The target is the tRNA(fMet)-specific endonuclease VapC from Pirellulales.

Target sequence: MRVLLDTSVVVRLAQPTTPSCKAVLNTLDELGQQGYEFCIVPQVIYEYWVVVTRPLANNGLAFSADDTTLEIAKLASLFTVLRDERTVFEHWQQLVTSYKVIGKNAHDARIVAAMHRHGINDLLTLNPKDFRRYAKINLLGVLPTTGN

Starting minibinder: SLLRLVRLIMEQVRIYIEYGDRSKEAVKEVLREILRELEPRVGEGILPYMAYNVAEPVAKTLEKGTPEERREVARNGLDQLESIEKMVERALAQ

Computed backbone of the complex, before any changes:
């Protein structure tokens, strides 16, 4: 079983003492016990870079480029980094055309396109509403922090 | 083992919480040693990765934080380490 982690999930690991990180960690622990392989795609990595290096004033974490380089290397050892396959674009084009996706939502559609190309049906995200329209993917829930 | 390393980190963080800045240098040095041992393991799974990521900011604020920042980061770090400890215990019981 494979599950794709979107950027919202991976960024929380960079905020280790927050309730949302605790919830993410609990969820990853449960899925790991079920035998899930955790996957990311290159889009998640460069979106992670953008978020964590952004200044604090702009809702970022103010990581340096050097620190982020090291952190990405660690993430790549924890998660299976799937390739940007040539046909992801064609999957994305079909999705945005079929679902009439506009604006920044096209970035989420590209995550779904990569899932289709790699045959991954399960997505873990903190923003399930952004993905509900896509009929062929299963949205896994993030566990609450209570009851650890 | 990972459980032992997590418990050693928690013990050091508790020492800082109890004794404050009188223990700062000793706790910092012991945390650095534990982190050095833990660092090669961060690629082995999410739990050693997160144990490192929680403990490293605690050690950093012992070097560069204010007394209030050090206390706050240590308490928040200990709370997360307690969660990690339980997860490691559950993994070992299976």
């Amino acid at each position: 079983m494979r599950v794709l982690l979107d950027t919202s999930v991976v960024v929380r690991l960079a905020q280790p003492t927050t309730p949302s990180c605790k919830a993410v960690l609990n969820t990853l622990d449960e899925l790991g016990q079920q035998g899930y392989e955790f996957c990311i795609v290159p889009q998640v990595i460069y979106e992670y870079w953008v978020v964590v290096t952004r200044p604090l004033a702009n809702n970022g974490l103010a990581f340096s480029a050097d620190d982020t380089t090291l952190e990405i290397a660690k993430l790549a050892s924890l998660f299976t980094v799937l390739r940007d396959e040539r046909t992801v674009f064609e999957h994305w084009q079909q999705l945005v055309t079929s679902y009439k996706v506009i604006g920044k939502n096209a970035h989420d559609a590209r995550i779904v396109a990569a899932m289709h190309r790699h045959g991954i049906n399960d997505l873990l995200t903190l923003n399930p509403k952004d993905f509900r329209r896509y009929a062929k993917i299963n949205l896994l829930g993030v566990l609450p922090t209570t009851g650890n | 083992s990972l459980l032992r390393l997590v418990r050693l980190i928690m013990e050091q963080v508790r020492i800082y919480i109890e004794y404050g800045d009188r223990s700062k240098e000793a706790v910092k040095e012991v945390l650095r040693e534990i982190l050095r041992e833990l660092e090669p393991r961060v690629g082995e799974g999410i739990l050693p990765y997160m144990a490192y990521n929680v403990a490293e900011p605690v050690a950093k604020t012992l070097e560069k934080g204010t007394p209030e920042e050090r206390r706050e980061v240590a308490r928040n770090g200990l709370d997360q380490l307690e969660s990690i400890e339980k997860m490691v215990e559950r993994a070992l019981a299976q």

All structures and binding effects described here were computed, and none was measured.

The first round combined L47N and Y49L, which were predicted to destabilize the complex greatly. In the starting design, the binder's Tyr49, on helix 3, packed against target Leu13, Glu71, Lys74 and Leu78 and hydrogen-bonded to Glu71, while Leu47 had no persistent contact. The variant could not be placed reliably on the target. Leucine lacks tyrosine's reach and hydroxyl, a plausible cost, though Asn47 may have contributed.

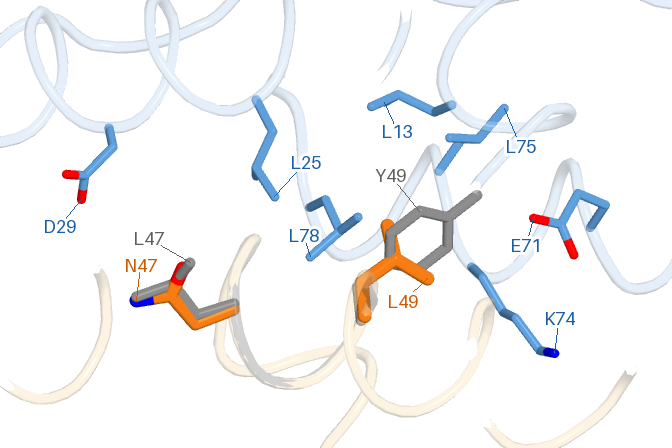
Y49L and L47N are laid onto the earlier pose near target Leu13, Glu71, Lys74 and Leu78, with old side chains gray, new ones orange and target residues blue. Dashes in these pictures mark polar contacts in a single prediction; the description keeps to bonds found in a majority of the models.

With I46Y and N53D, both on helix 3, the design scored far below the parent, the best design so far. Binder Ile46 had grazed a hydrophobic patch including target Leu13, Leu25 and Leu28, and Asn53 had rested on target Pro16. No dependable binding mode emerged. Tyrosine may have crowded the patch, or aspartate's charge may have been unwelcome beside proline.

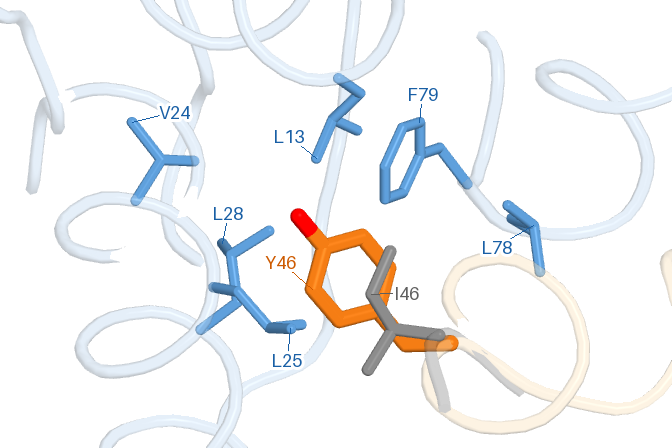
I46Y is laid onto the earlier pose beside target Leu13, Leu25, Leu28, Leu78 and Phe79.

Pairing Y49L with Q94N was predicted to be strongly deleterious, and the binder's placement was again uncertain. Its terminal Gln94 had only brushed target Gln33, so losing the extensive contacts of Tyr49 seemed the likelier cause.

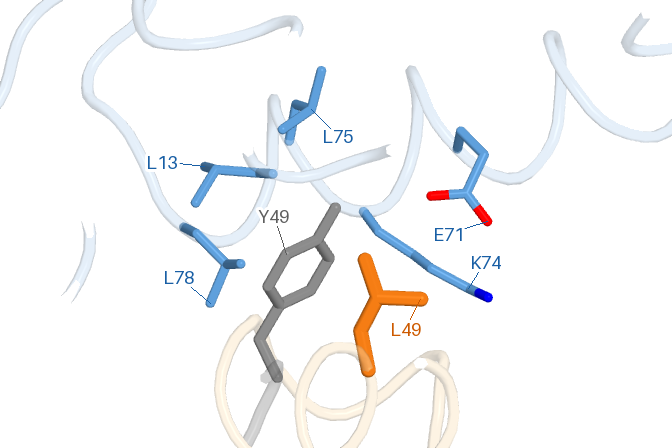
Y49L is shown with target Leu13, Glu71, Lys74, Leu75 and Leu78.

The N53Y and K86E variant was expected to be a much weaker binder and had no reliable pose. An aromatic ring may have been too large for Asn53's place against target Pro16. Binder Lys86, on helix 4, had no regular target contact, so the effect of reversing its charge was unclear.

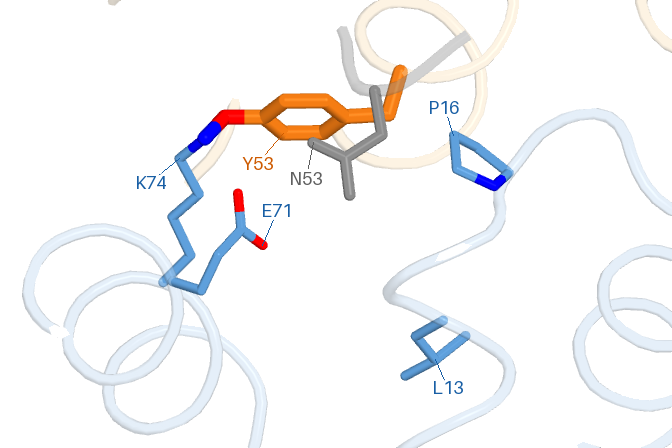
N53Y is shown with target Leu13, Pro16, Glu71 and Lys74.

G45D with K86D was predicted to bind far worse, leaving the docking unresolved. Binder Gly45, in the loop before helix 3, had lain just within reach of target Leu78. Aspartate could have restricted the loop or put charge against that leucine, although removing Lys86 could also have mattered.

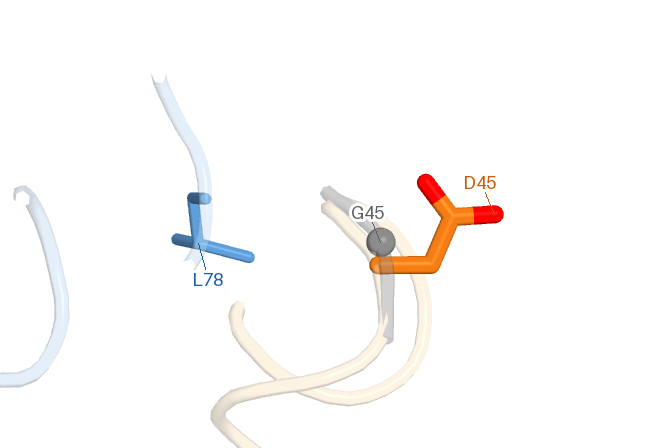
G45D is shown beside target Leu78.

Next came G43K and Q80I, together predicted to stabilize the complex greatly. On binder helix 2, Gly43 had hardly reached the target, whereas Lys43 lay against target Lys74 and Ser77. On helix 4, Gln80 had hydrogen-bonded to the backbone of target Pro16 and contacted Lys22; Ile80 gave up that bond and packed against Thr17 and Lys22. Added nonpolar contact plausibly outweighed the lost bond, though neither substitution was tested alone. This variant became the parent.

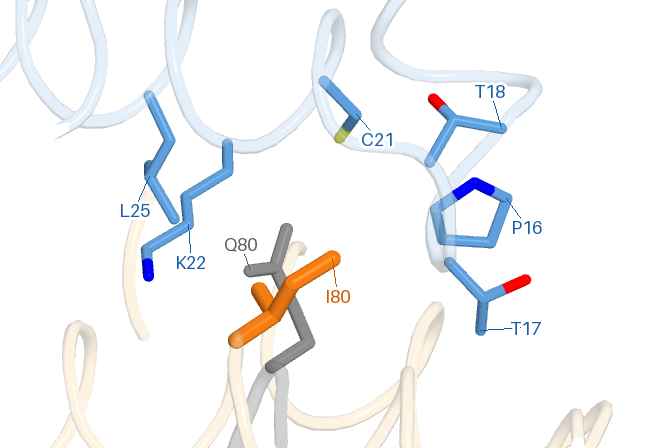
Q80I is shown with target Pro16, Thr17, Lys22 and Leu25.

Introducing L47F and I80S gave a design that scored far below this parent. Binder Ser80 restored the hydrogen bond to target Pro16 but lost isoleucine's packing, and binder Asp79 and Ile84 lost packing on target Lys22 and Leu25. At binder position 47, a glancing contact with Leu25 gave way to a ring against target Asp29, a poor partner for phenylalanine. The restored bond apparently could not compensate.

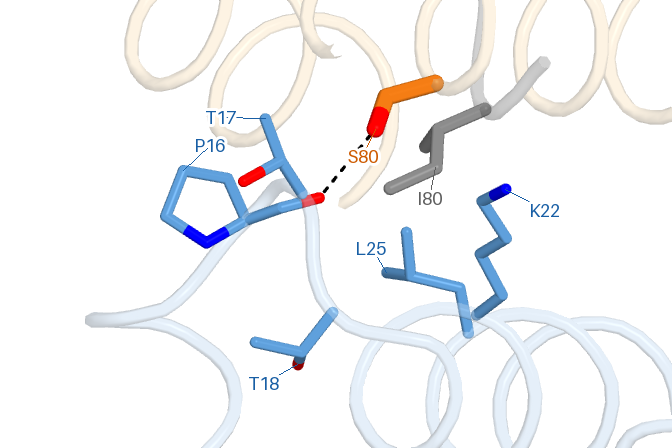
I80S is shown with target Pro16, Thr17, Lys22 and Leu25.

Two helix 4 substitutions, N76S and R90E, were predicted to be highly deleterious. Binder Ser76 still contacted target Thr17, as asparagine had. Arg90, however, had formed a salt bridge with target Asp29, and glutamate put a second negative charge there. Turning attraction into repulsion was the probable cause.

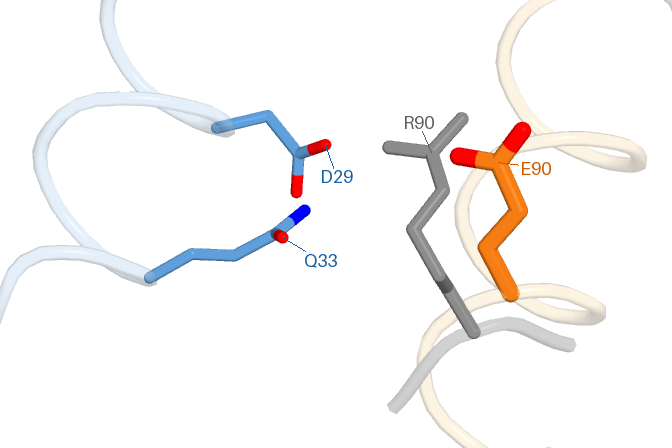
R90E is shown with target Asp29 and Gln33.

Y49F and I80V were predicted to destabilize the complex severely. Binder Phe49 kept the ring contacts and added target Leu75, but could not hydrogen-bond to Glu71. Val80 retained target Thr17 but no longer packed against Lys22. Binder Lys43 also lost its packing, and Asn53 switched its hydrogen bond from the backbone of target Leu13 to Lys74. Either small truncation could have unsettled the interface.

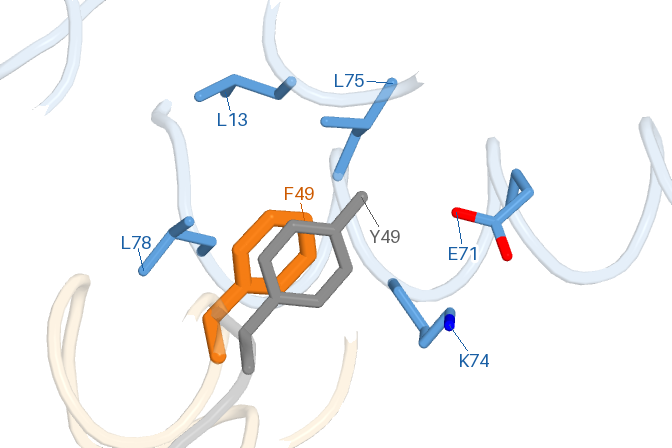
Y49F is shown with target Leu13, Glu71, Lys74, Leu75 and Leu78.

The design carrying N53S and P57D, both on helix 3, was expected to be a stronger binder. Ser53 stayed against target Pro16, without asparagine's hydrogen bond to the Leu13 backbone. Binder Pro57 had only skimmed Pro16, whereas Asp57 packed against target Pro16 and Thr17 and hydrogen-bonded to Thr17. Binder Val73 also reached Thr17, Met50 traded target Leu13 for Cys21, and Lys43 lost its packing. A closer fit around the target's loop may explain the gain, and both substitutions were carried forward.

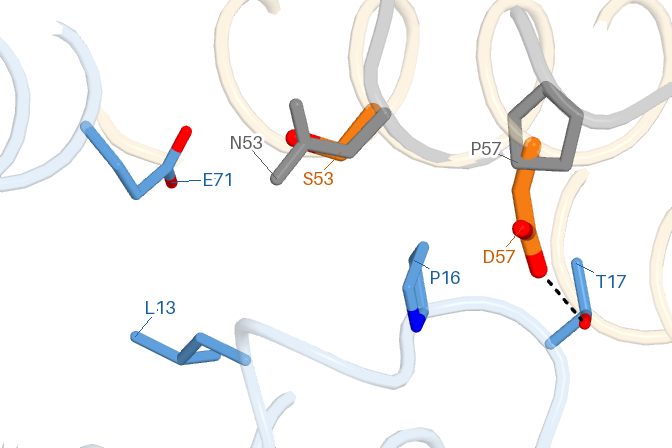
N53S and P57D are shown with target Leu13, Pro16, Thr17 and Glu71.

L47Q combined with I84T scored far below the new parent. Binder Ile84, on helix 4, had packed against target Leu25, which the smaller, more polar threonine scarcely reached. Position 47 exchanged a marginal contact with Leu25 for one with target Asp29. Poorer coverage of Leu25 was a reasonable explanation, though every variant replacing Leu47 had fared badly.

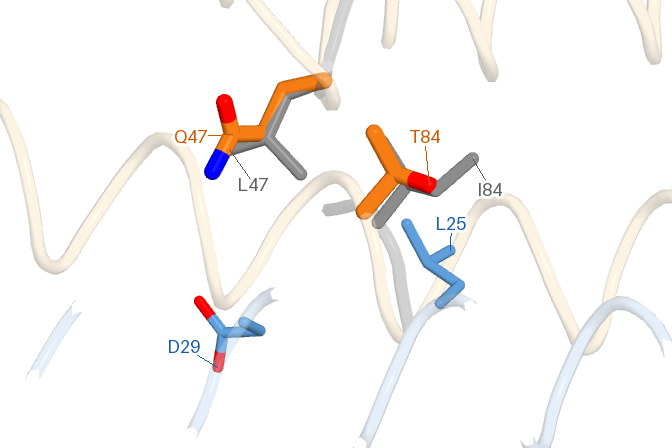
I84T and L47Q are shown with target Leu25 and Asp29.

With Y49V and D57V, the design was predicted to bind worse. Of tyrosine's partners, binder Val49 kept only target Leu78. Val57 preserved the packing on target Pro16 and Thr17 but could not hydrogen-bond. New contacts from binder Ile46 and Met50 to the target's leucines may have cushioned these losses.

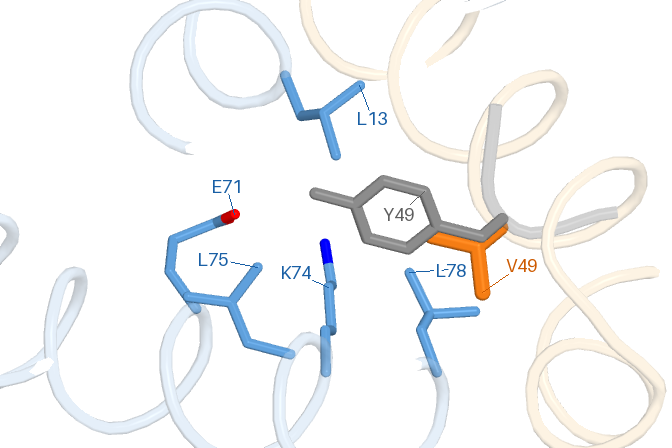
Y49V is shown with target Leu13, Glu71, Lys74, Leu75 and Leu78.

The substitutions L35A and M50L were predicted to be beneficial. Binder position 35, on helix 2, had no lasting target contact before or after. On helix 3, Met50 had contacted target Pro16, Cys21 and Leu25; Leu50 kept the latter two and exchanged Pro16 for Leu13. Binder Arg90 also gained contact with target Gln33. Branched, less flexible leucine may have fitted this hydrophobic surface better, although an indirect effect of Ala35 could not be excluded. Both were kept.

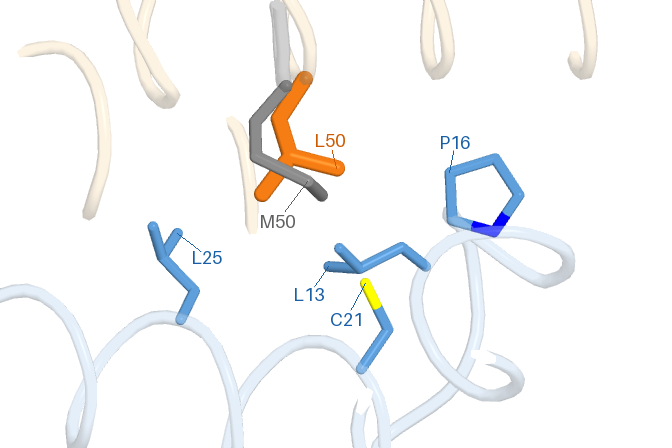
M50L is shown with target Leu13, Pro16, Cys21 and Leu25.

Y49H with M87R was expected to yield a much weaker binder. On binder helix 4, Met87 had lain across target Leu25, Asn26 and Asp29. Arginine hydrogen-bonded to Asn26 and formed salt bridges with target Asp29 and Glu30, but left Leu25. Binder His49 kept target Lys74 and Leu78 while losing Leu13 and Glu71. The new polar interactions apparently did not offset these losses.

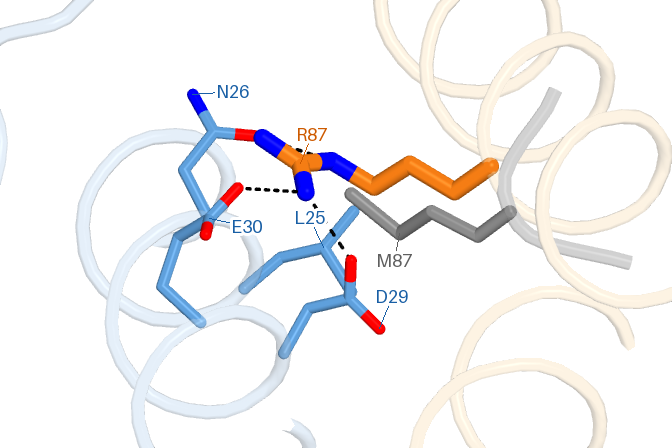
M87R is shown with target Leu25, Asn26, Asp29 and Glu30.

K43H and N76Q were predicted to be neutral together. Binder His43, like the parent's lysine, made only faint contact with target Ser77 and Leu78. Binder Gln76 lost asparagine's hydrogen bond to the backbone of target Thr17, but kept the packing and added Pro19, perhaps an even trade. The parent was retained.

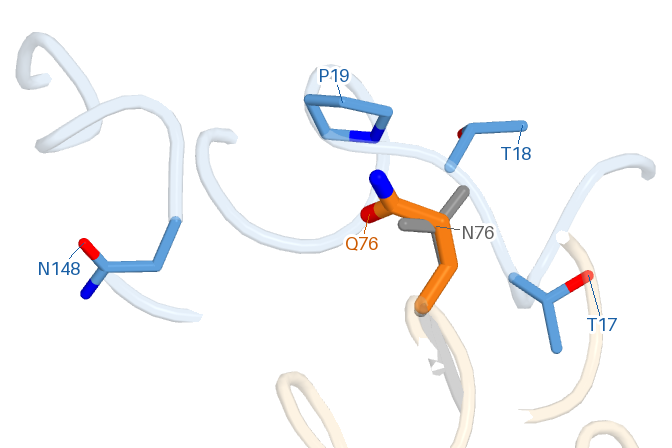
N76Q is shown with target Thr17, Thr18 and Pro19.

The best design overall carried L35A, G43K, M50L, N53S, P57D and Q80I. It had a confidently modelled interface and was predicted to bind far better than the starting design.

Final sequence: SLLRLVRLIMEQVRIYIEYGDRSKEAVKEVLREIARELEPRVKEGILPYLAYSVAEDVAKTLEKGTPEERREVARNGLDILESIEKMVERALAQ

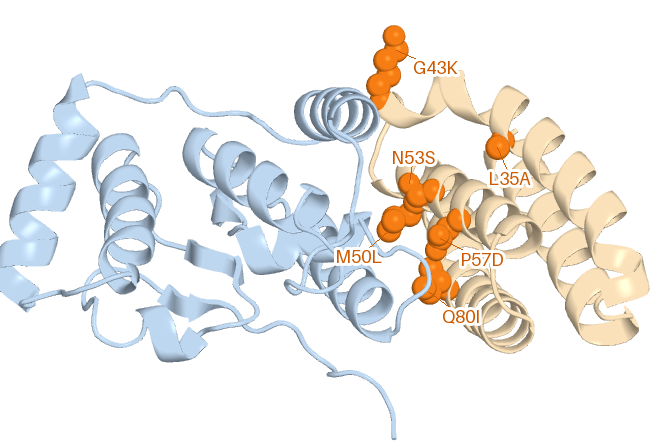
The final complex is shown with the target pale blue, the binder pale orange and side chains that differ from the start as orange spheres.

Because substitutions came in pairs, preferences at single positions remained inferences. The predictions favored an interface carried by binder helices 3 and 4, with aliphatic side chains at Ile46, Leu50 and Ile84, together with Met87, covering the target surface around Leu13 and Leu25. Binder Tyr49 supplied both a ring for that surface and a hydroxyl for target Glu71, and every variant replacing it scored lower. Around target Pro16 and Thr17, they favored small Ser53, hydrogen-bonding Asp57 and nonpolar Ile80, which also reached target Lys22. Complementary charges completed the site, with binder Asp79 facing Lys22 and Arg90 facing target Asp29, while positions 43 and 76 tolerated some variation. The predictions argued against bulky rings at binder positions 46 and 53, smaller side chains at 80 and 84, replacing Leu47, and acidic residues at 45, 86 and, most explicably, 90.